The target is a LysM peptidoglycan-binding domain-containing protein from Bacillota.

Target sequence: MDVYTIKPGDTLYSICKSYDVSVCDLMMANKIRNPYNLRIGTKICIPSDTDPTEAMEPTEPACQGTLYTVEKGDTLYMIAKMHRVSLNAIMEANPDIDPYNLRAGMKLCIPK

Starting binder sequence: SDEAEIFKEISNTMMVMLFNGYSIEDFQQFAEQAIKDLEAKGYTKLVEEVKEMAKDFEEEFKNQ

Co-folded model of the target and the binder:
């Protein structure tokens, strides 16, 4: 577990990318209610986990909709809007993805 | 580009708030602060995009 001091220009997402942790885990570990209210100079705990959950997930079930290949620069919001589905629907169709860390090339099930 | 990265980071923060049981009031405070910060830096086009995105996320909060 590392301690990180907030610097100008930092966001929760930039810190999470640097430490390869999910935004959700970081917010829960530090009891963050509003990620924009991180003050410069504040110390936060970086959860240093070596698999917080079992990395051996079951194989994904067959997609009941359309498989979309994530492109560079995509966000889940943009994908949901493009395909006219709710964010909730995408998360229900993709329960094992990290919605905060979409990588180019990953497969996303878009429900119908 | 810097604007694309900033937009992506704001979008992901809004998703965290939606999916982790944050209140719509906390969300609106975040969105308002983010918009003001971007306006102060002169990101006029990004402000418009973030405002549209915030409106879409508010609809998602209502559907919870």

All structures and outcomes here were predicted by computer, and none came from an experiment.

The first variant changed the binder's threonine 13 to phenylalanine, glutamine 29 to leucine and phenylalanine 57 to tyrosine. In the predictions it looked neither better nor worse than the starting design. Neither could be placed reliably on the target, so there were no contacts to compare.

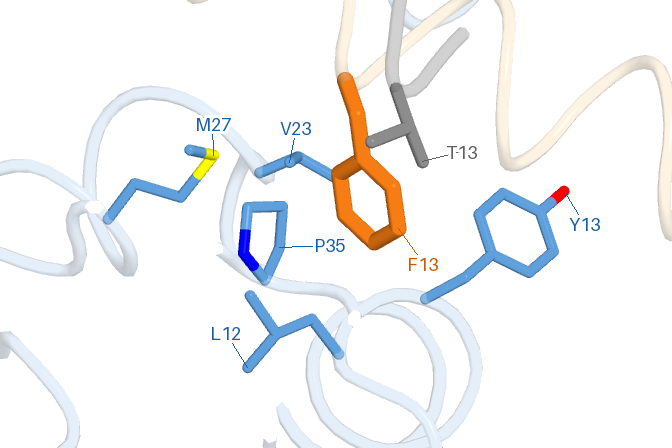
Threonine 13 to phenylalanine near target Tyr13, Val23 and Met27, with the old side chain gray, the new one orange and the target blue. Dashes in these pictures mark polar contacts in a single prediction; the description keeps to bonds found in a majority of the models.

With glutamine 29 to serine, phenylalanine 30 to leucine and glutamate 60 to tyrosine, predicted binding stayed level. The binder's position remained uncertain, and the starting design was kept.

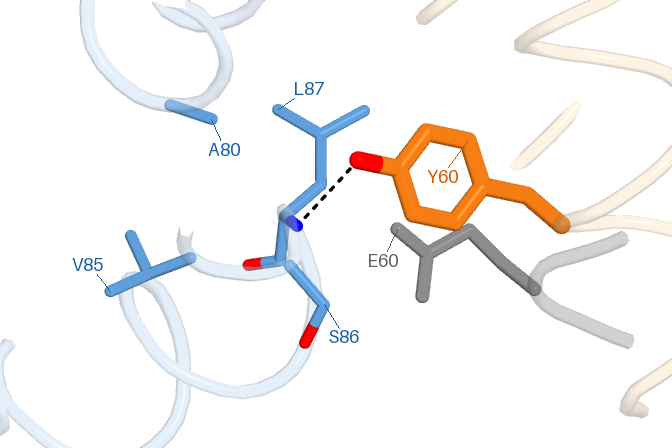
Glutamate 60 to tyrosine near target Ser86 and Leu87.

The binder bearing asparagine 12 to arginine, threonine 13 to isoleucine and methionine 15 to threonine was predicted to stick far better than the start. A defined binding position emerged. On the first helix, Arg12 lay against target Thr75, Thr15 met target Pro99 and Tyr100, and Ile13 grazed target Met27 and Pro35. No mutation could be credited alone, and together they formed the best design so far.

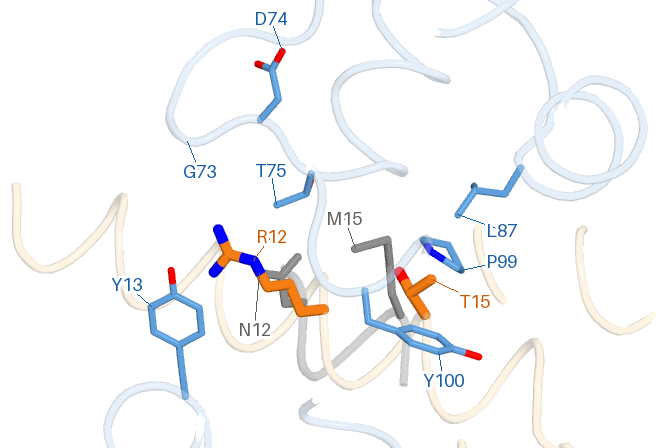
Methionine 15 to threonine and asparagine 12 to arginine near target Thr75, Pro99 and Tyr100.

A variant with phenylalanine 7 to isoleucine, glutamate 9 to asparagine and phenylalanine 19 to isoleucine looked like a far worse binder in the predictions and was discarded. Phe7 had rested on target Tyr77, Glu9 on target Tyr13, and Phe19 on target Leu87, Asn88 and Met91. The binder no longer had a reliable position, perhaps because isoleucine could not replace the broad aromatic rings.

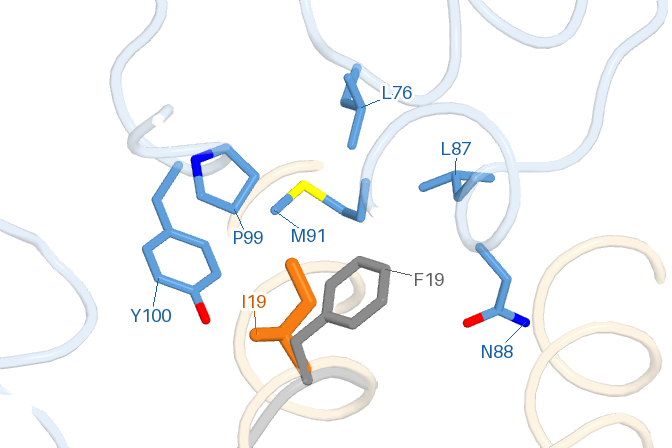
Phenylalanine 19 to isoleucine, overlaid on the earlier design's pose, near target Leu87, Asn88 and Met91.

Given valine 16 to methionine, predicted binding rose. Valine had contacted target Cys24, Met27 and Tyr100, and methionine also reached target Met28. Its longer, flexible side chain probably filled this hydrophobic patch more fully. Nearby, binder Thr15 gained contact with target Leu76, though binder Asn20 lost a hydrogen bond to target Tyr100. Met16 was carried forward.

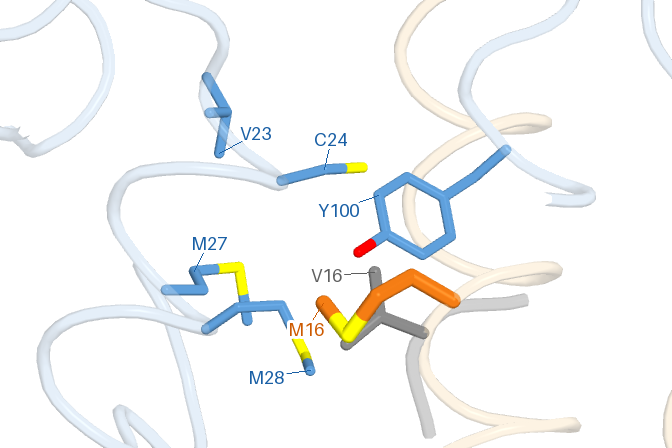
Valine 16 to methionine among target Cys24, Met27, Met28 and Tyr100.

With lysine 8 to arginine, the binder was expected to stick about as well as the best design so far. Both long, positive side chains lay along target Gly73 and Thr75, and lysine stayed.

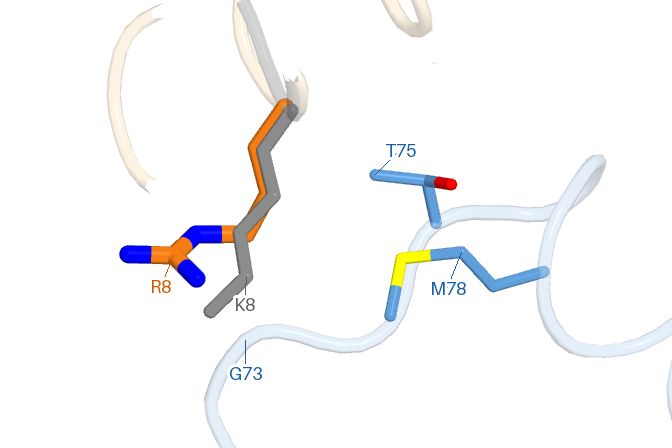
Lysine 8 to arginine beside target Gly73 and Thr75.

The variant combining leucine 18 to lysine, alanine 34 to lysine and glutamate 52 to alanine looked far worse in the modelling and was rejected. Lys18 traded hydrophobic contact with target Leu87 for a hydrogen bond to target Asn88, and Lys34 added one to target Tyr36. Ala52, in the third helix, could not keep glutamate's salt bridge to target Lys81. The new hydrogen bonds apparently did not make up for the losses.

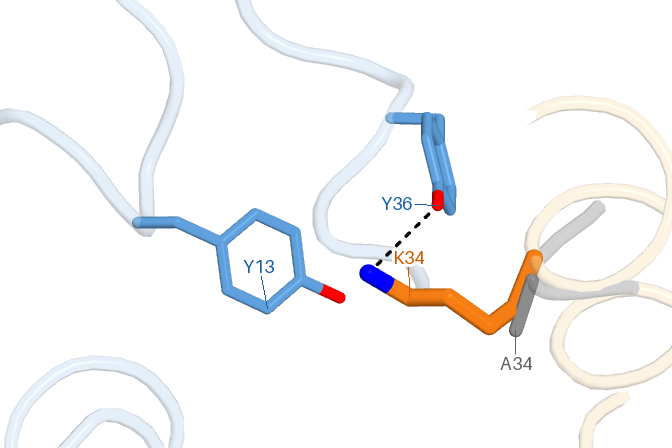
Alanine 34 to lysine near target Tyr13 and Tyr36.

After glutamine 29 to glutamate, computed binding held steady. Either side chain only brushed target Asn34 from the second helix, so the added charge probably had little to act on. Glutamine was retained.

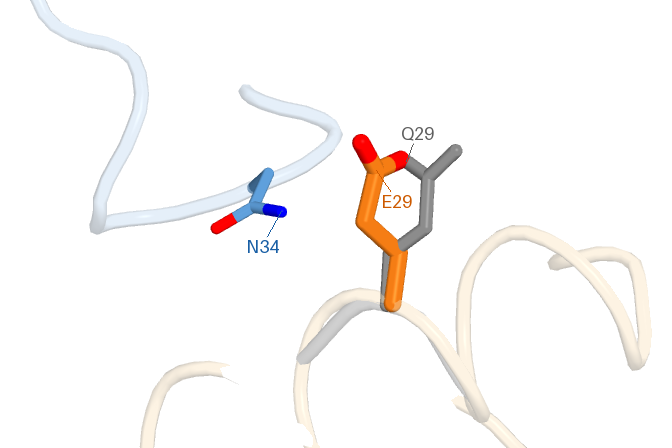
Glutamine 29 to glutamate near target Asn34.

A binder carrying phenylalanine 19 to glutamate, phenylalanine 57 to valine and glutamine 64 to lysine was predicted to hold on far less well and was dropped. Glu19 still met target Met91 and Pro99 but lost Leu87 and Asn88. Val57 scarcely reached target Tyr77 and Leu87, where phenylalanine had nestled, and Lys64 lacked glutamine's hydrogen bond to target Asn88. Putting a charge on a hydrophobic surface while shrinking a side chain beside it was plausibly costly.

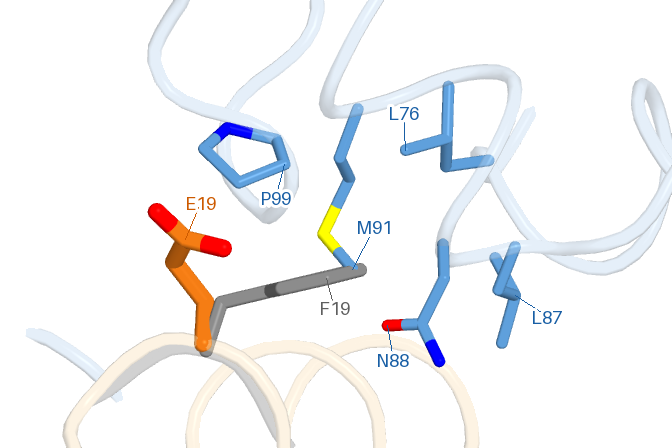
Phenylalanine 19 to glutamate near target Leu87, Met91 and Pro99.

The glutamate 9 to aspartate, arginine 12 to leucine and leucine 18 to arginine variant looked like a weaker binder in the predictions and was not kept. The shorter Asp9 lost target Val23, while Leu12 contacted target Thr75 as well as arginine's partner, Tyr100. Like lysine earlier, Arg18 gave up target Leu87 for a hydrogen bond to Asn88. This suggested that position 18 preferred a hydrophobic residue, though it was never changed alone.

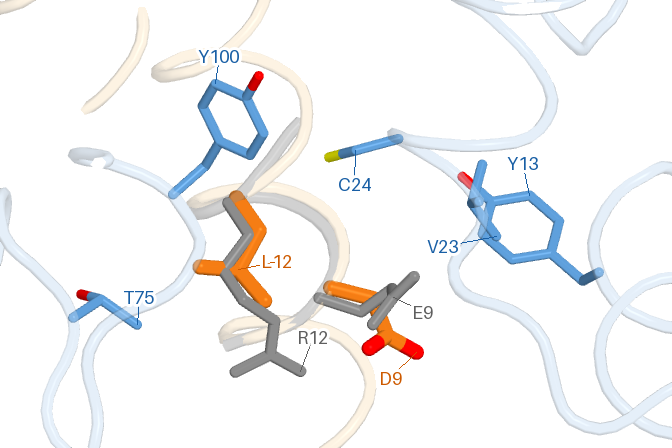
Arginine 12 to leucine and glutamate 9 to aspartate near target Tyr13, Val23, Thr75 and Tyr100.

With glutamine 33 to phenylalanine, expected binding stayed level. Both residues leaned on target Tyr36, and a ring offered no evident advantage, so glutamine remained.

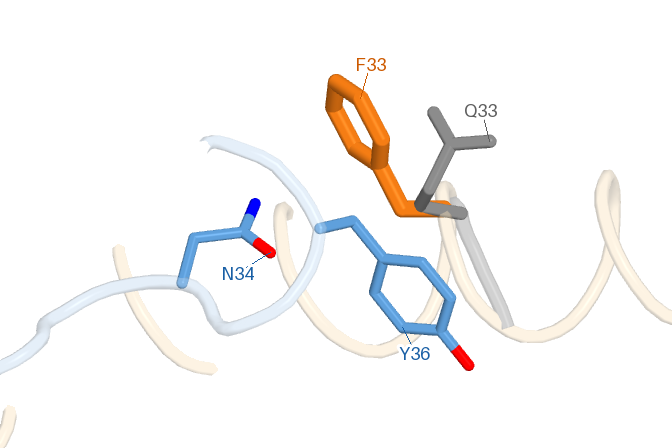
Glutamine 33 to phenylalanine beside target Asn34 and Tyr36.

The binder with arginine 12 to methionine, aspartate 37 to alanine and asparagine 63 to serine was modelled as sticking less well and was set aside. Met12 preserved contact with target Tyr100, and position 63 stayed at the fringe of target Asn88. Ala37 largely lost aspartate's contact with target Tyr36, and binder Glu9 left target Val23. Those losses may have mattered, as may the removal of arginine's charge.

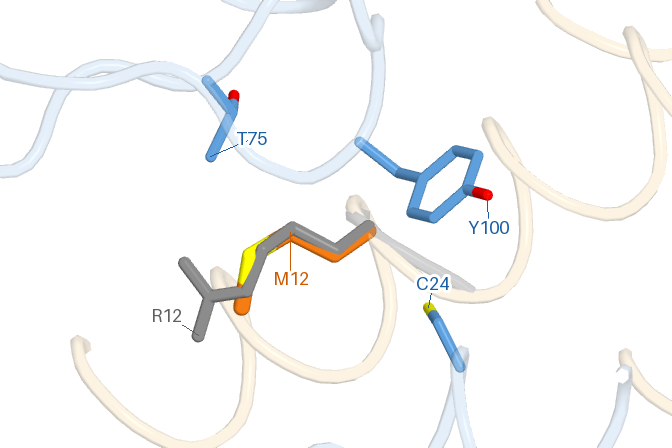
Arginine 12 to methionine near target Thr75 and Tyr100.

The phenylalanine 30 to tyrosine variant looked, by prediction, neither better nor worse than the best design so far. Either ring sat against target Pro35 and Tyr36, and the hydroxyl found no new partner. Phenylalanine was kept.

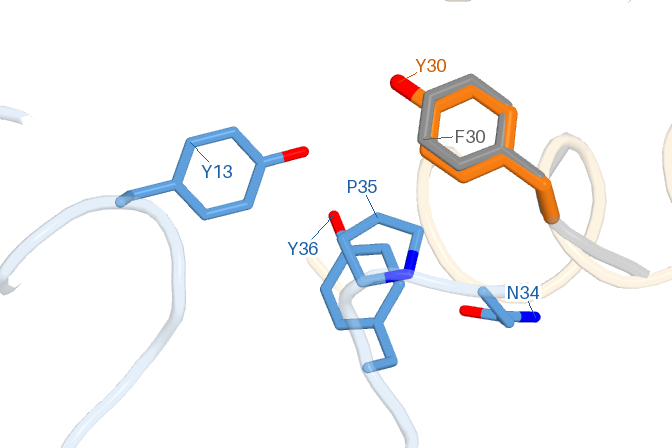
Phenylalanine 30 to tyrosine beside target Pro35 and Tyr36.

Given glutamate 60 to arginine, predicted binding dropped steeply. From the third helix, glutamate had lain against target Ser86 and Leu87, hydrogen bonding to the backbone of Leu87 and Asn88 and to the Asn88 side chain. Arginine kept only the Ser86 contact, and binder Leu18 also lost target Leu87. A carboxylate can accept hydrogen bonds from backbone NH groups and arginine's side chain cannot, which likely explained the drop. Glu60 stayed.

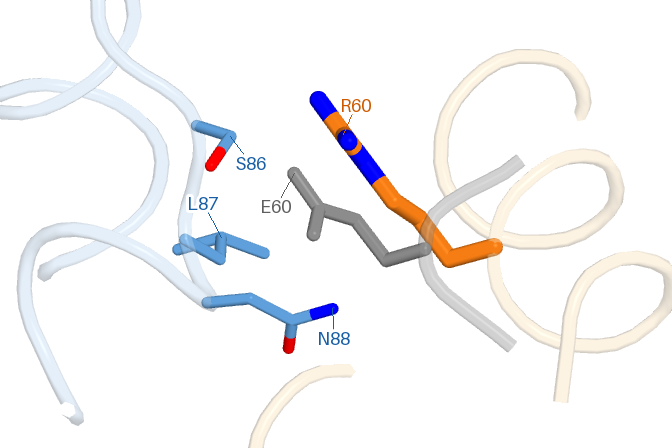
Glutamate 60 to arginine beside target Ser86, Leu87 and Asn88.

Bearing threonine 15 to aspartate, methionine 16 to phenylalanine and glutamine 29 to glutamate, the binder was expected to stick far worse and was rejected. Asp15 hydrogen bonded to the backbone of target Leu76 and Tyr77 but lost Pro99 and Tyr100. Phe16 met the same target residues as methionine, although binder Lys8, Glu9 and Asn20 lost contacts. Since Glu29 had been neutral alone, the charge at 15 or the rigid ring at 16 was the likelier cause.

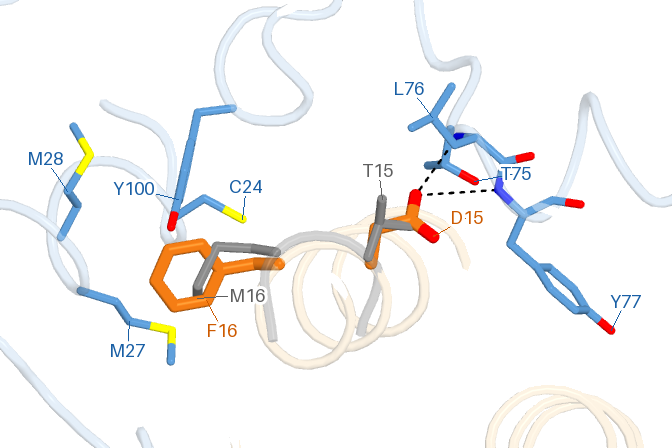
Methionine 16 to phenylalanine and threonine 15 to aspartate near target Met27, Met28, Leu76 and Tyr100.

The variant with isoleucine 10 to histidine, lysine 36 to glutamate and lysine 62 to leucine looked like a better binder in the predictions, and all three mutations were carried forward. None of the old residues had lasting contact with the target, and of the new ones only His10 grazed it, at Tyr13 and Tyr36. Binder Tyr22 gained contact with target Met27, but the contacts did not clearly explain the improvement.

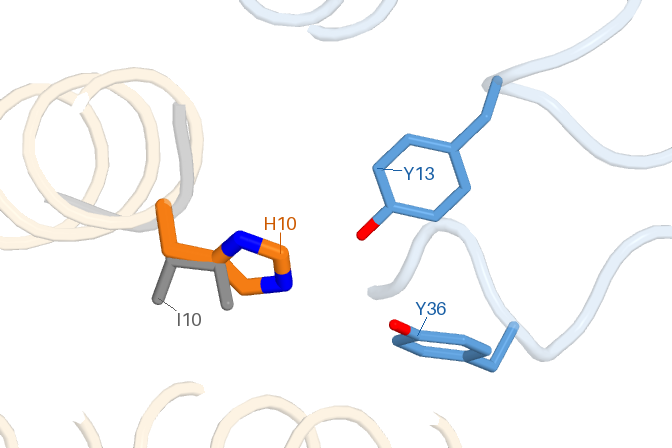
Isoleucine 10 to histidine near target Tyr13 and Tyr36.

With tyrosine 22 to tryptophan, computed binding rose, and the mutation was kept. From the loop after the first helix, tyrosine had contacted target Met27 and Arg33 and hydrogen bonded to the backbone of Ile32. Tryptophan lost Met27 and bonded instead to the backbone of target Arg33, while binder His10 settled against target Tyr13. The larger ring may have offered a better surface for the arginine.

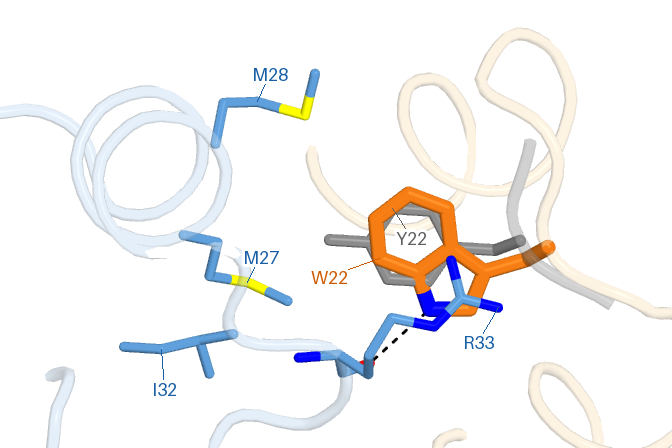
Tyrosine 22 to tryptophan near target Met27, Ile32 and Arg33.

That variant was the best overall, predicted to bind far better than the start and with a confidently modelled interface.

Final binder sequence: SDEAEIFKEHSRIMTMMLFNGWSIEDFQQFAEQAIEDLEAKGYTKLVEEVKEMAKDFEEEFLNQ

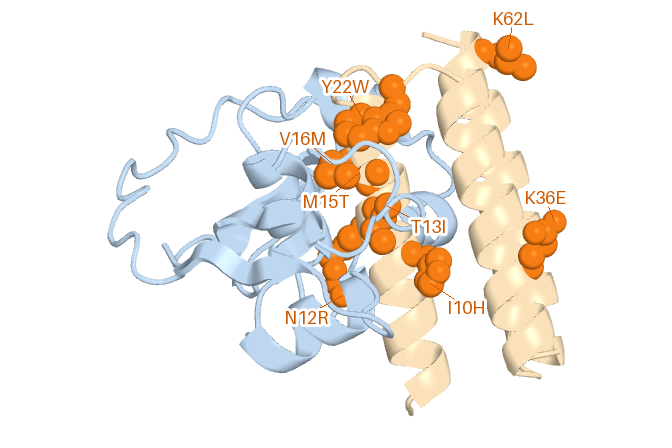
The final complex, with the target pale blue, the binder pale orange and side chains that differ from the start as orange spheres.

On this target, the predictions favored a first helix that covered hydrophobic surfaces. A flexible methionine at binder position 16 suited target Cys24, Met27, Met28 and Tyr100, and tryptophan at 22 suited target Arg33. With evidence only from combined mutations, they also favored Arg12, Ile13 and a small, uncharged Thr15, along with Leu18 and aromatic rings at 7, 19 and 57 over target Tyr77, Leu87 and Met91.

Among polar contacts, the clearest preference was for glutamate at binder position 60, facing the backbone of target Leu87 and Asn88. The best design also paired binder Glu52 and Asp56 with target Lys81, and binder Asp26 with target Arg33. Binder positions 8, 29, 30 and 33 tolerated the single substitutions tried without gain. The predictions argued against arginine at 60 and, less directly, against charges at 15, 18 or 19, shrinking the aromatic residues, or trading hydrophobic contact for a new hydrogen bond.